# A minibinder on the strands of a peptidase A2 domain

The starting design is a 70-residue minibinder against a peptidase A2 domain-containing protein from Chlamydomonadales, of which the sequence here may be one domain.

Target: MCERLLGELCVRVRVMCRVKIRGNIINVFLLVDTGAPVTEFSPSVFTALGCDAVPVAAMVNLGGYRRTQVRLCDQGEHGNHRDIPILGADFMKRHNCLLQVNYADETVTIRFP

Starting design: RYTVEVTFRLRRLDDGRKQVTVQVKVLDENGEVVEEYFWPMTFPADSPPNVEPVVDLPDGRVVDVIRSIR

Co-folded model of the target and the binder:
Amino acid sequence: MCERLLGELCVRVRVMCRVKIRGNIINVFLLVDTGAPVTEFSPSVFTALGCDAVPVAAMVNLGGYRRTQVRLCDQGEHGNHRDIPILGADFMKRHNCLLQVNYADETVTIRFP
Amino acid sequence: RYTVEVTFRLRRLDDGRKQVTVQVKVLDENGEVVEEYFWPMTFPADSPPNVEPVVDLPDGRVVDVIRSIR
């Protein structure tokens, strides 16, 4: 009997977005997380974008979506910021994205209009 | 203007291997599919239980995303 994978494996959907700010361009791998209210970058992403000081928030071009607000992710229990950039609900709401998890079909679908 | 739809399908094969299939559809304003891509990947049975397929979301072009993954 073949067991279902969605209930057995932790499936994390990541998207790679080209991020541009002030002439700097990098590729950022973002975890798609509807449980996160805001889209967050880790400090290392801001450093790679050429920020001398890590900002609390910035406006970036994210994957062709201009004027996308991103924030510095929250500090962890030991005062360290998580090093996992997150594509949050604010982005998905603003751009009318769809995230569907269908356990009967064992599929995850993301739509970017 | 085009809509991009990415679907991940996960299966455990009869021999215990793990299969992840990425299907990408590019839809026009009428919801009709104008481009479609299919990318199956197979992993060993003893691979980590946490498989994270990655899709590049470039400047609105799905074709570039798939080529960037490989």

The binder sits by pairing strand with strand. In strand 1, the backbones of V4, V6, F8 and L10 hydrogen-bond to target F112, I110, V108 and E106, while binder E5 and R12 form salt bridges with target R111 and E8. In strand 4, binder V55 bonds to the backbone of target M16, and binder E52 pairs with target R12 and R14.

All structures and binding outcomes here are computed, and none has been tested by experiment. Each step mutates the best design so far, called the parent, and is compared with it. Mutations always refer to the binder.

## Strand 4 and the loop after it

Step 1 is E52R/P58E, and predicted affinity increases greatly. In the loop, binder P58 only grazes target R18 and G63, whereas E58 forms a salt bridge with that arginine and rests against the glycine. In strand 4, binder R52 gives up the salt bridges to target R12 and R14 and puts a positive charge beside target R12. Binder R12 also gains a salt bridge to target E106. The chemistry makes P58E the likelier source of the gain, but the mutations are not separated. Both carry forward in the new parent.

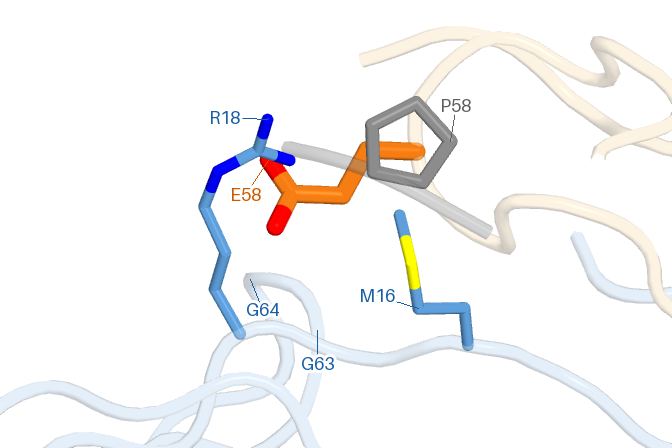
P58E beside target R18, G63 and G64, with the old side chain in gray, the new one in orange and target residues in blue. These views use one predicted model apiece and draw its polar contacts as dashes; the text follows the consensus of the predictions, so the two can differ.

## Strand 1 and the acidic residues facing target arginines

Step 2, E5K/V6Y, is expected to reduce affinity. Lysine at binder position 5 loses the salt bridge to target R111. Binder Y6 reaches target V13, V108 and I110, but its backbone partner changes from target I110 to V108, and binder Y2 replaces V4 opposite target F112. Strand 1 appears to slip by two residues, which may cost more than the new packing returns. The parent stays.

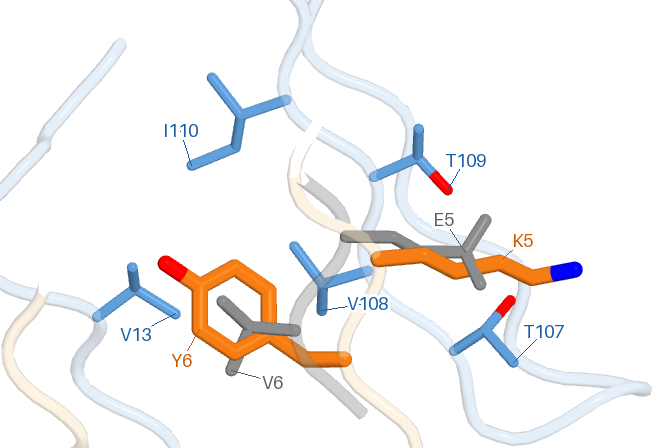
V6Y and E5K near target V13, V108, T109 and I110, with the old binder laid onto the new pose.

For E5F/E58K in step 3, the predicted effect is strongly negative. Binder F5 still lies against target R111 but cannot pair with its charge. Binder K58 loses the salt bridge to target R18 and only brushes target G63 and G64. Binder P49 and V51 also lose their backbone bonds to target C10. Removing acids from beside target arginines is a plausible cause, and neither mutation is kept.

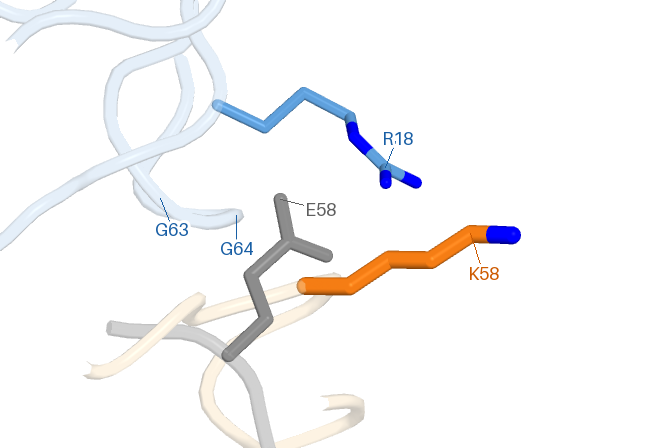
E58K with target R18, G63 and G64.

Predicted affinity falls sharply with L10Q/D56R in step 4. In the parent, binder L10 lies against target E8 and L9. Glutamine keeps the strand pairing and adds hydrogen bonds to the backbone of target E8 and C10, but offers less nonpolar surface. In strand 4, binder D56 touches target M16 and pairs with target R18, so R56 turns an attraction into a likely repulsion. The binder moves on the target, and the pair is dropped.

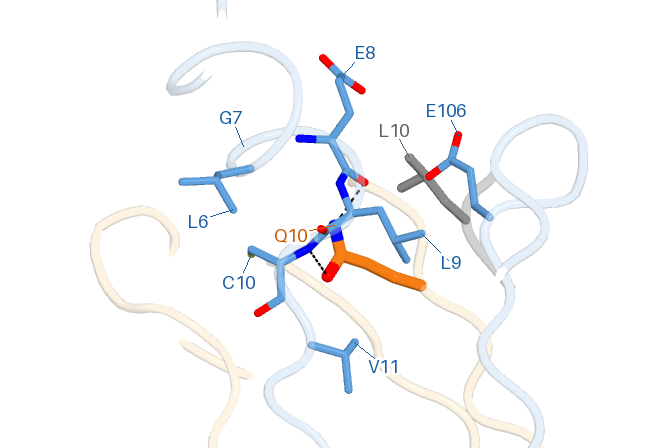
L10Q among target E8, L9, C10 and E106.

Step 5 tries F8K/D56Y, which is expected to reduce affinity greatly. Binder F8 covers target V11 and V13. Lysine leaves them and bonds to the backbone of target C10, bringing a charge into a nonpolar patch. Binder Y56 touches target M16 and R18 and hydrogen-bonds to target N27, but the salt bridge is gone. The new hydrogen bonds apparently do not repay these losses, and the parent is unchanged.

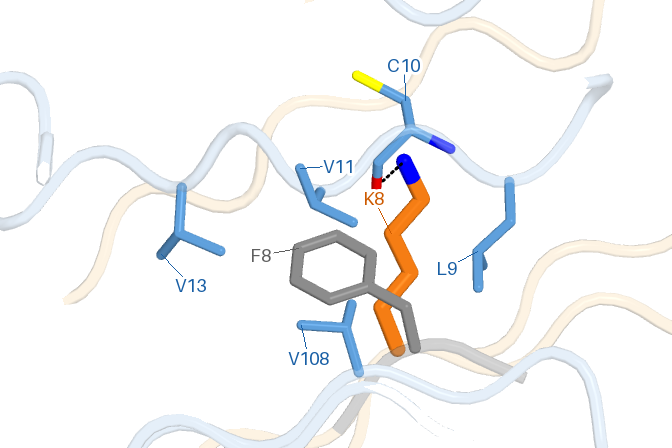
F8K with target C10, V11, V13 and V108.

In step 6, E5N/P49Y, predicted affinity decreases steeply. Neutral asparagine at binder position 5 barely reaches target R111. At the start of strand 4, binder P49 rests on target L9 and bonds to the backbone of target C10, while tyrosine makes no lasting contact. Binder V51 loses its bond to target C10 too, suggesting that this end of the strand loosens. Both mutations are discarded.

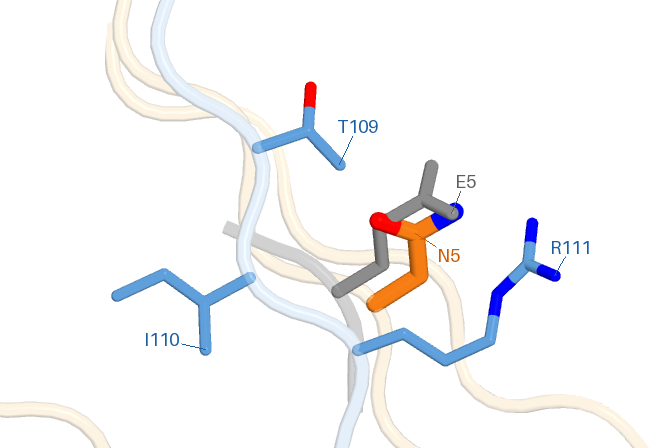
E5N opposite target T109, I110 and R111.

E5H/L10I, step 7, has a large negative predicted effect. Binder H5 touches target T109 but loses target R111. Binder I10 contacts target L5 and L9 without the backbone bond to target E106. Strand 1 slips again, with binder V4 and V6 now opposite target I110 and V108. This step shares the loss of E5 with step 2, so that salt bridge may help set the register. The parent stands.

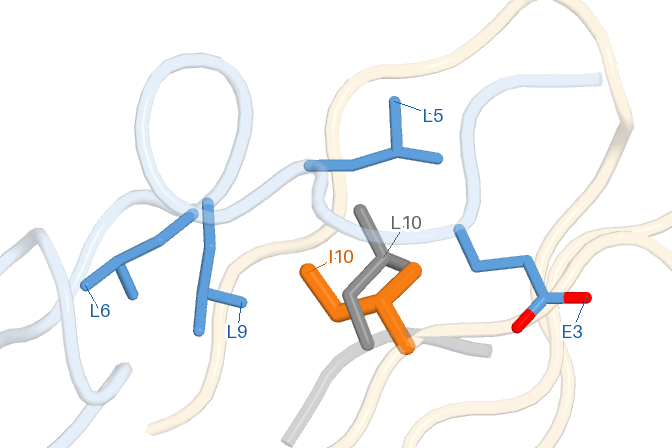
L10I near target L5, L6 and L9, with the old binder laid onto the new pose.

Step 8 pairs L10V with E58K, and predicted affinity is much lower. Binder V10 keeps the backbone bond to target E106 but loses leucine's contacts with target E8 and L9, probably because it is shorter. Binder K58 bonds to the backbone of target G63, at the price of the salt bridge to target R18. Binder R12 also parts from target E106. Neither mutation carries forward.

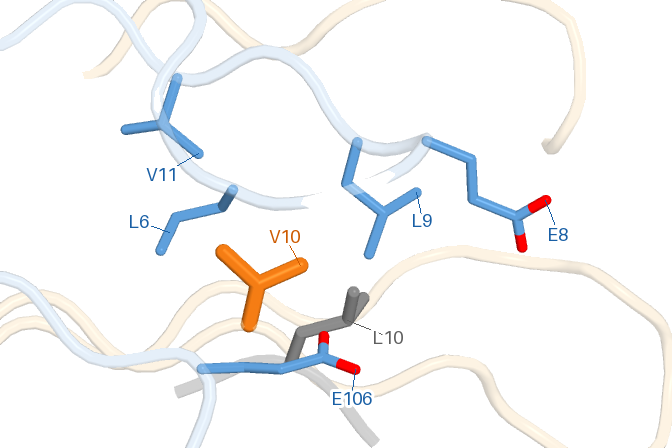
L10V with target E8, L9 and E106.

Step 9, Y2N/F8L, is expected to enhance affinity. Binder position 2, in a loop, only skims target F112 with either side chain. Binder L8 keeps the contact with target V11 and the backbone bond to target V108 but no longer reaches target V13. Unlike lysine, leucine keeps the patch nonpolar. Binder L10 gains contact with target E106, while binder D56 loses its salt bridge to target R18. These contacts do not clearly explain the gain. The double mutant becomes the parent.

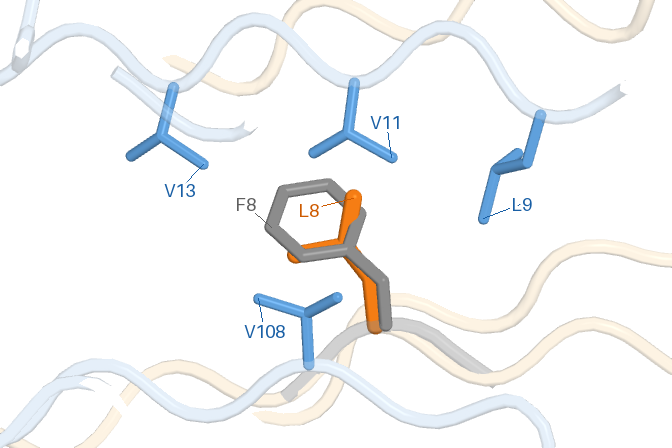
F8L beside target V11, V13 and V108.

## Around the ends of the paired strands

With T3F/L57Y in step 10, predicted affinity drops substantially. In strand 1, binder F3 keeps threonine's contact with target P113 but loses target R111. Binder L57, in the loop, nestles among target V15, C17, Y65 and F112 and bonds to the backbone of target M16. Tyrosine reaches target G63 and F91 but loses target Y65 and that backbone bond, so the ring may be too large to sit as leucine does. The parent is retained.

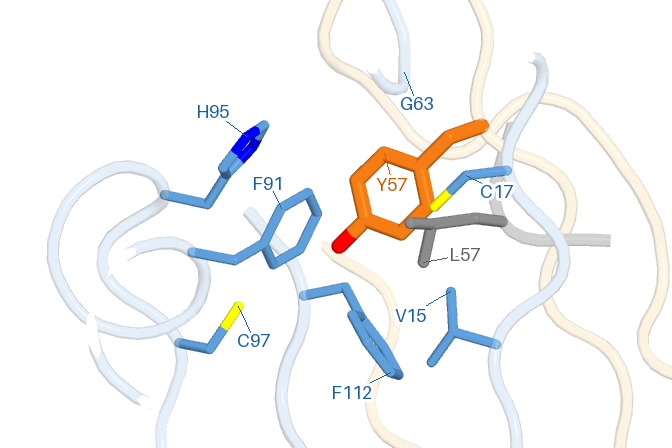
L57Y among target V15, C17, G63, F91 and F112.

The predicted effect of E5K/D56L in step 11 is severely negative. In the parent, binder E5 pairs with target R111 and binder D56 touches target M16. The mutant cannot be placed on the target with confidence, so its contacts cannot be read. Losing acids near target arginines is a possible reason, and the pair is set aside.

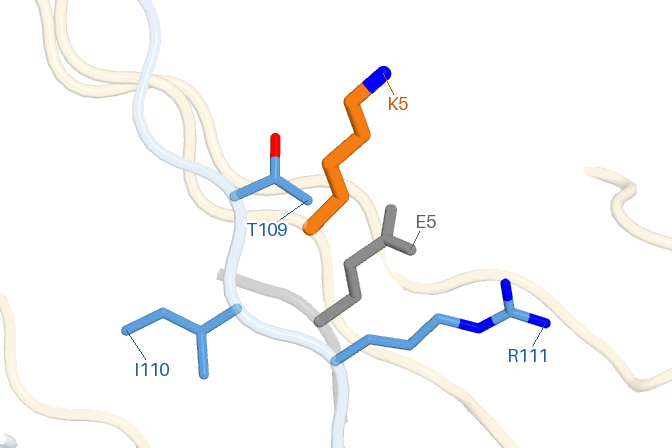
E5K with target T109, I110 and R111.

Step 12 makes P49M/E58R, and predicted affinity decreases. Methionine at binder position 49 loses proline's contacts with target E8 and L9. Binder E58 rests on target G63 in this parent, whereas R58 ends up near target R12 and R14, where repulsion is likely. The binder settles differently, with its L8 leaving target V11 and its L10 leaving target L9. The parent stays.

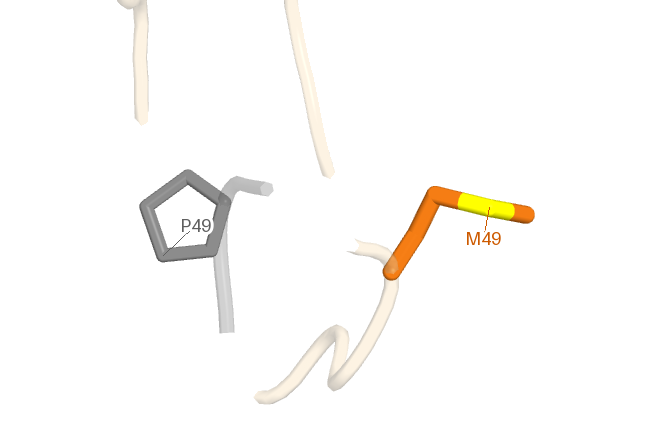
P49M, with the old binder laid onto the new pose and no target residue close enough to draw.

## Along the two strand pairings

R9V/R52E in step 13 leaves predicted affinity essentially unchanged. Binder V9 has only a faint contact with target T107, which arginine lay against. Binder E52 restores the salt bridges to target R12 and R14, while binder L8 and P49 lose target V11 and L9. The effects may cancel, or both may be small. This gives no reason to think arginine is essential at binder position 52, though the parent keeps it.

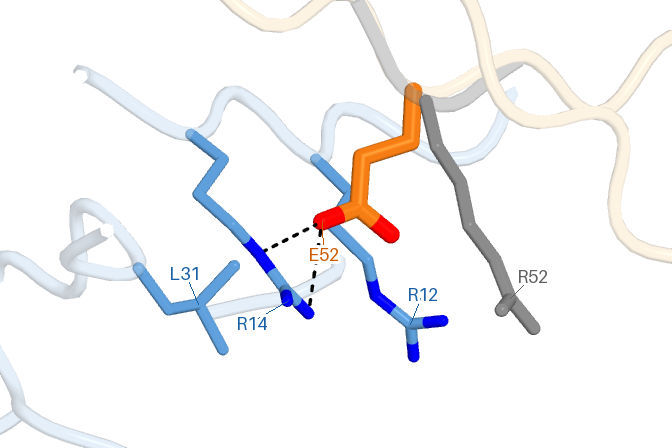
R52E facing target R12 and R14.

Step 14, V4T/V51I, is expected to reduce affinity. Binder T4 keeps valine's backbone bond to target F112. Binder V51 bonds to the backbone of target C10 and R12, but isoleucine holds no stable contact, and binder L10, V20 and P49 all lose target L9. The extra bulk may unseat this part of strand 4, although the more polar threonine could also contribute. Neither is kept.

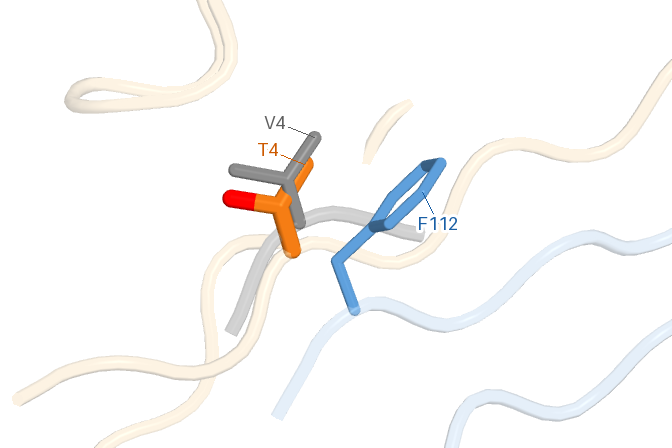
V4T beside target F112.

Predicted affinity increases with V6I/P48I in step 15. Binder I6 keeps the backbone bond to target I110, preserving the register that slipped in the design containing Y6. At the start of strand 4, binder P48 scarcely reaches target E8, whereas isoleucine lies against both target E8 and L9. Binder V51 also gains contact with target L9. Fuller nonpolar cover of that leucine may explain the gain, though neither mutation is isolated. Both enter the new parent.

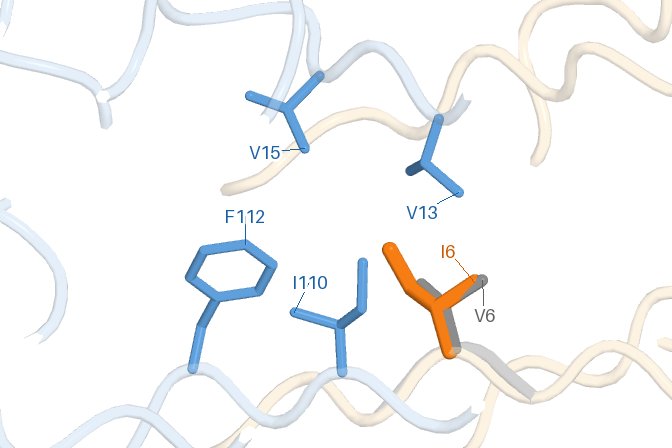
V6I with target V13, V15, I110 and F112.

For step 16, V20D/V55W, the predicted effect is heavily negative. In strand 2, aspartate loses binder V20's contact with target L9, a poor partner for a charge. Binder W55 touches target V15 and F112 but loses the backbone bonds to target R14 and M16, and the binder is displaced. The large ring may pry the strands apart. The parent is unchanged.

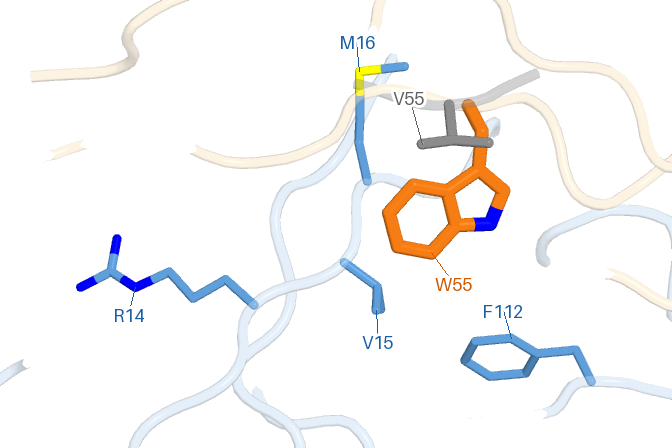
V55W near target R14, V15, M16 and F112, with the old binder laid onto the new pose.

Step 17, R52A/V55A, is expected to reduce affinity greatly. The binder adopts a different pose, in which its A52 lies by target N27 and F29 instead of target R12. Binder A55 loses the bonds to target R14 and M16. Alanine is small and favors strands less than valine, which may weaken the pairing. Both mutations are dropped.

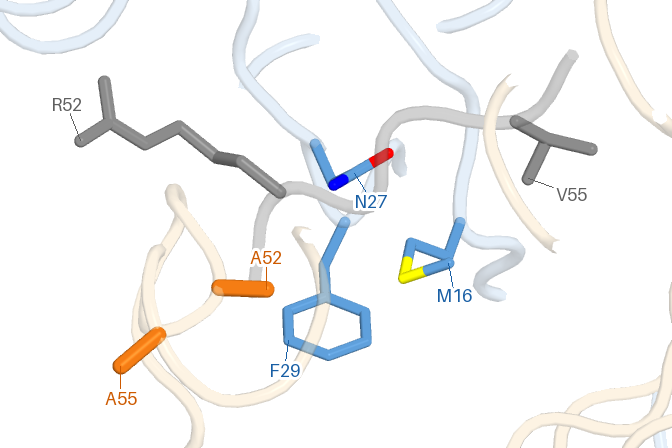
R52A and V55A near target M16, N27 and F29, with the old binder laid onto the new pose.

## The whole interface

The best design comes from step 15 and carries Y2N/V6I/F8L/P48I/E52R/P58E. Its predicted affinity is far higher than that of the start, and its interface is modelled with confidence.

Best design: RNTVEITLRLRRLDDGRKQVTVQVKVLDENGEVVEEYFWPMTFPADSIPNVRPVVDLEDGRVVDVIRSIR

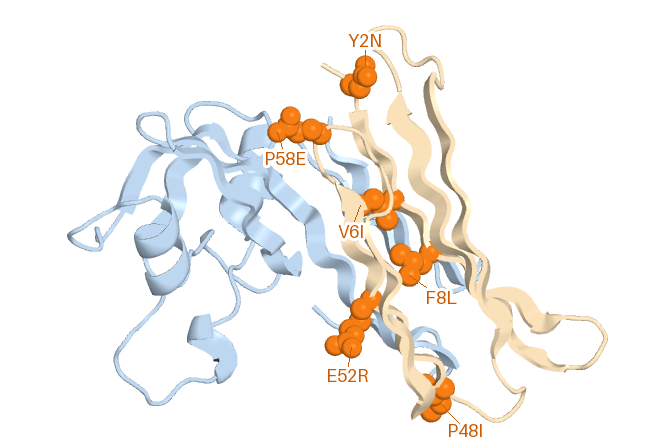
The final complex, with the target in pale blue, the binder in pale orange and side chains that differ from the start as orange spheres.

## What this target wants

The predictions favor a binder that pairs in register with two target strands: binder positions 4, 6, 8 and 10 along target F112 to E106, and binder positions 49 to 57 along target C10 to M16. Because mutations come in pairs, the preferences at single positions are inferences.

Medium-sized nonpolar side chains suit the core. In the binder, these are isoleucine at 6, leucine at 8 against target V11, valine at 55, and leucine at 57 among target V15, C17, Y65 and F112. Target L9 is well covered by binder L10, V20, I48, P49 and V51.

Acids are favored at binder position 5, opposite target R111, and at 56 and 58, near target R18, although the salt bridges to R18 come and go between models. Binder R12 complements target E8 and E106, while binder position 52 appears to tolerate either charge.

The predictions argue against removing those acids, especially for lysine or arginine, and against polar or charged residues at binder positions 8, 10 and 20. They also disfavor large rings at binder positions 6, 49, 55 and 57, and alanine at 55. Even the conservative L10I, L10V and V51I appear only in designs with lower predicted affinity, so shape seems to matter as well as hydrophobicity.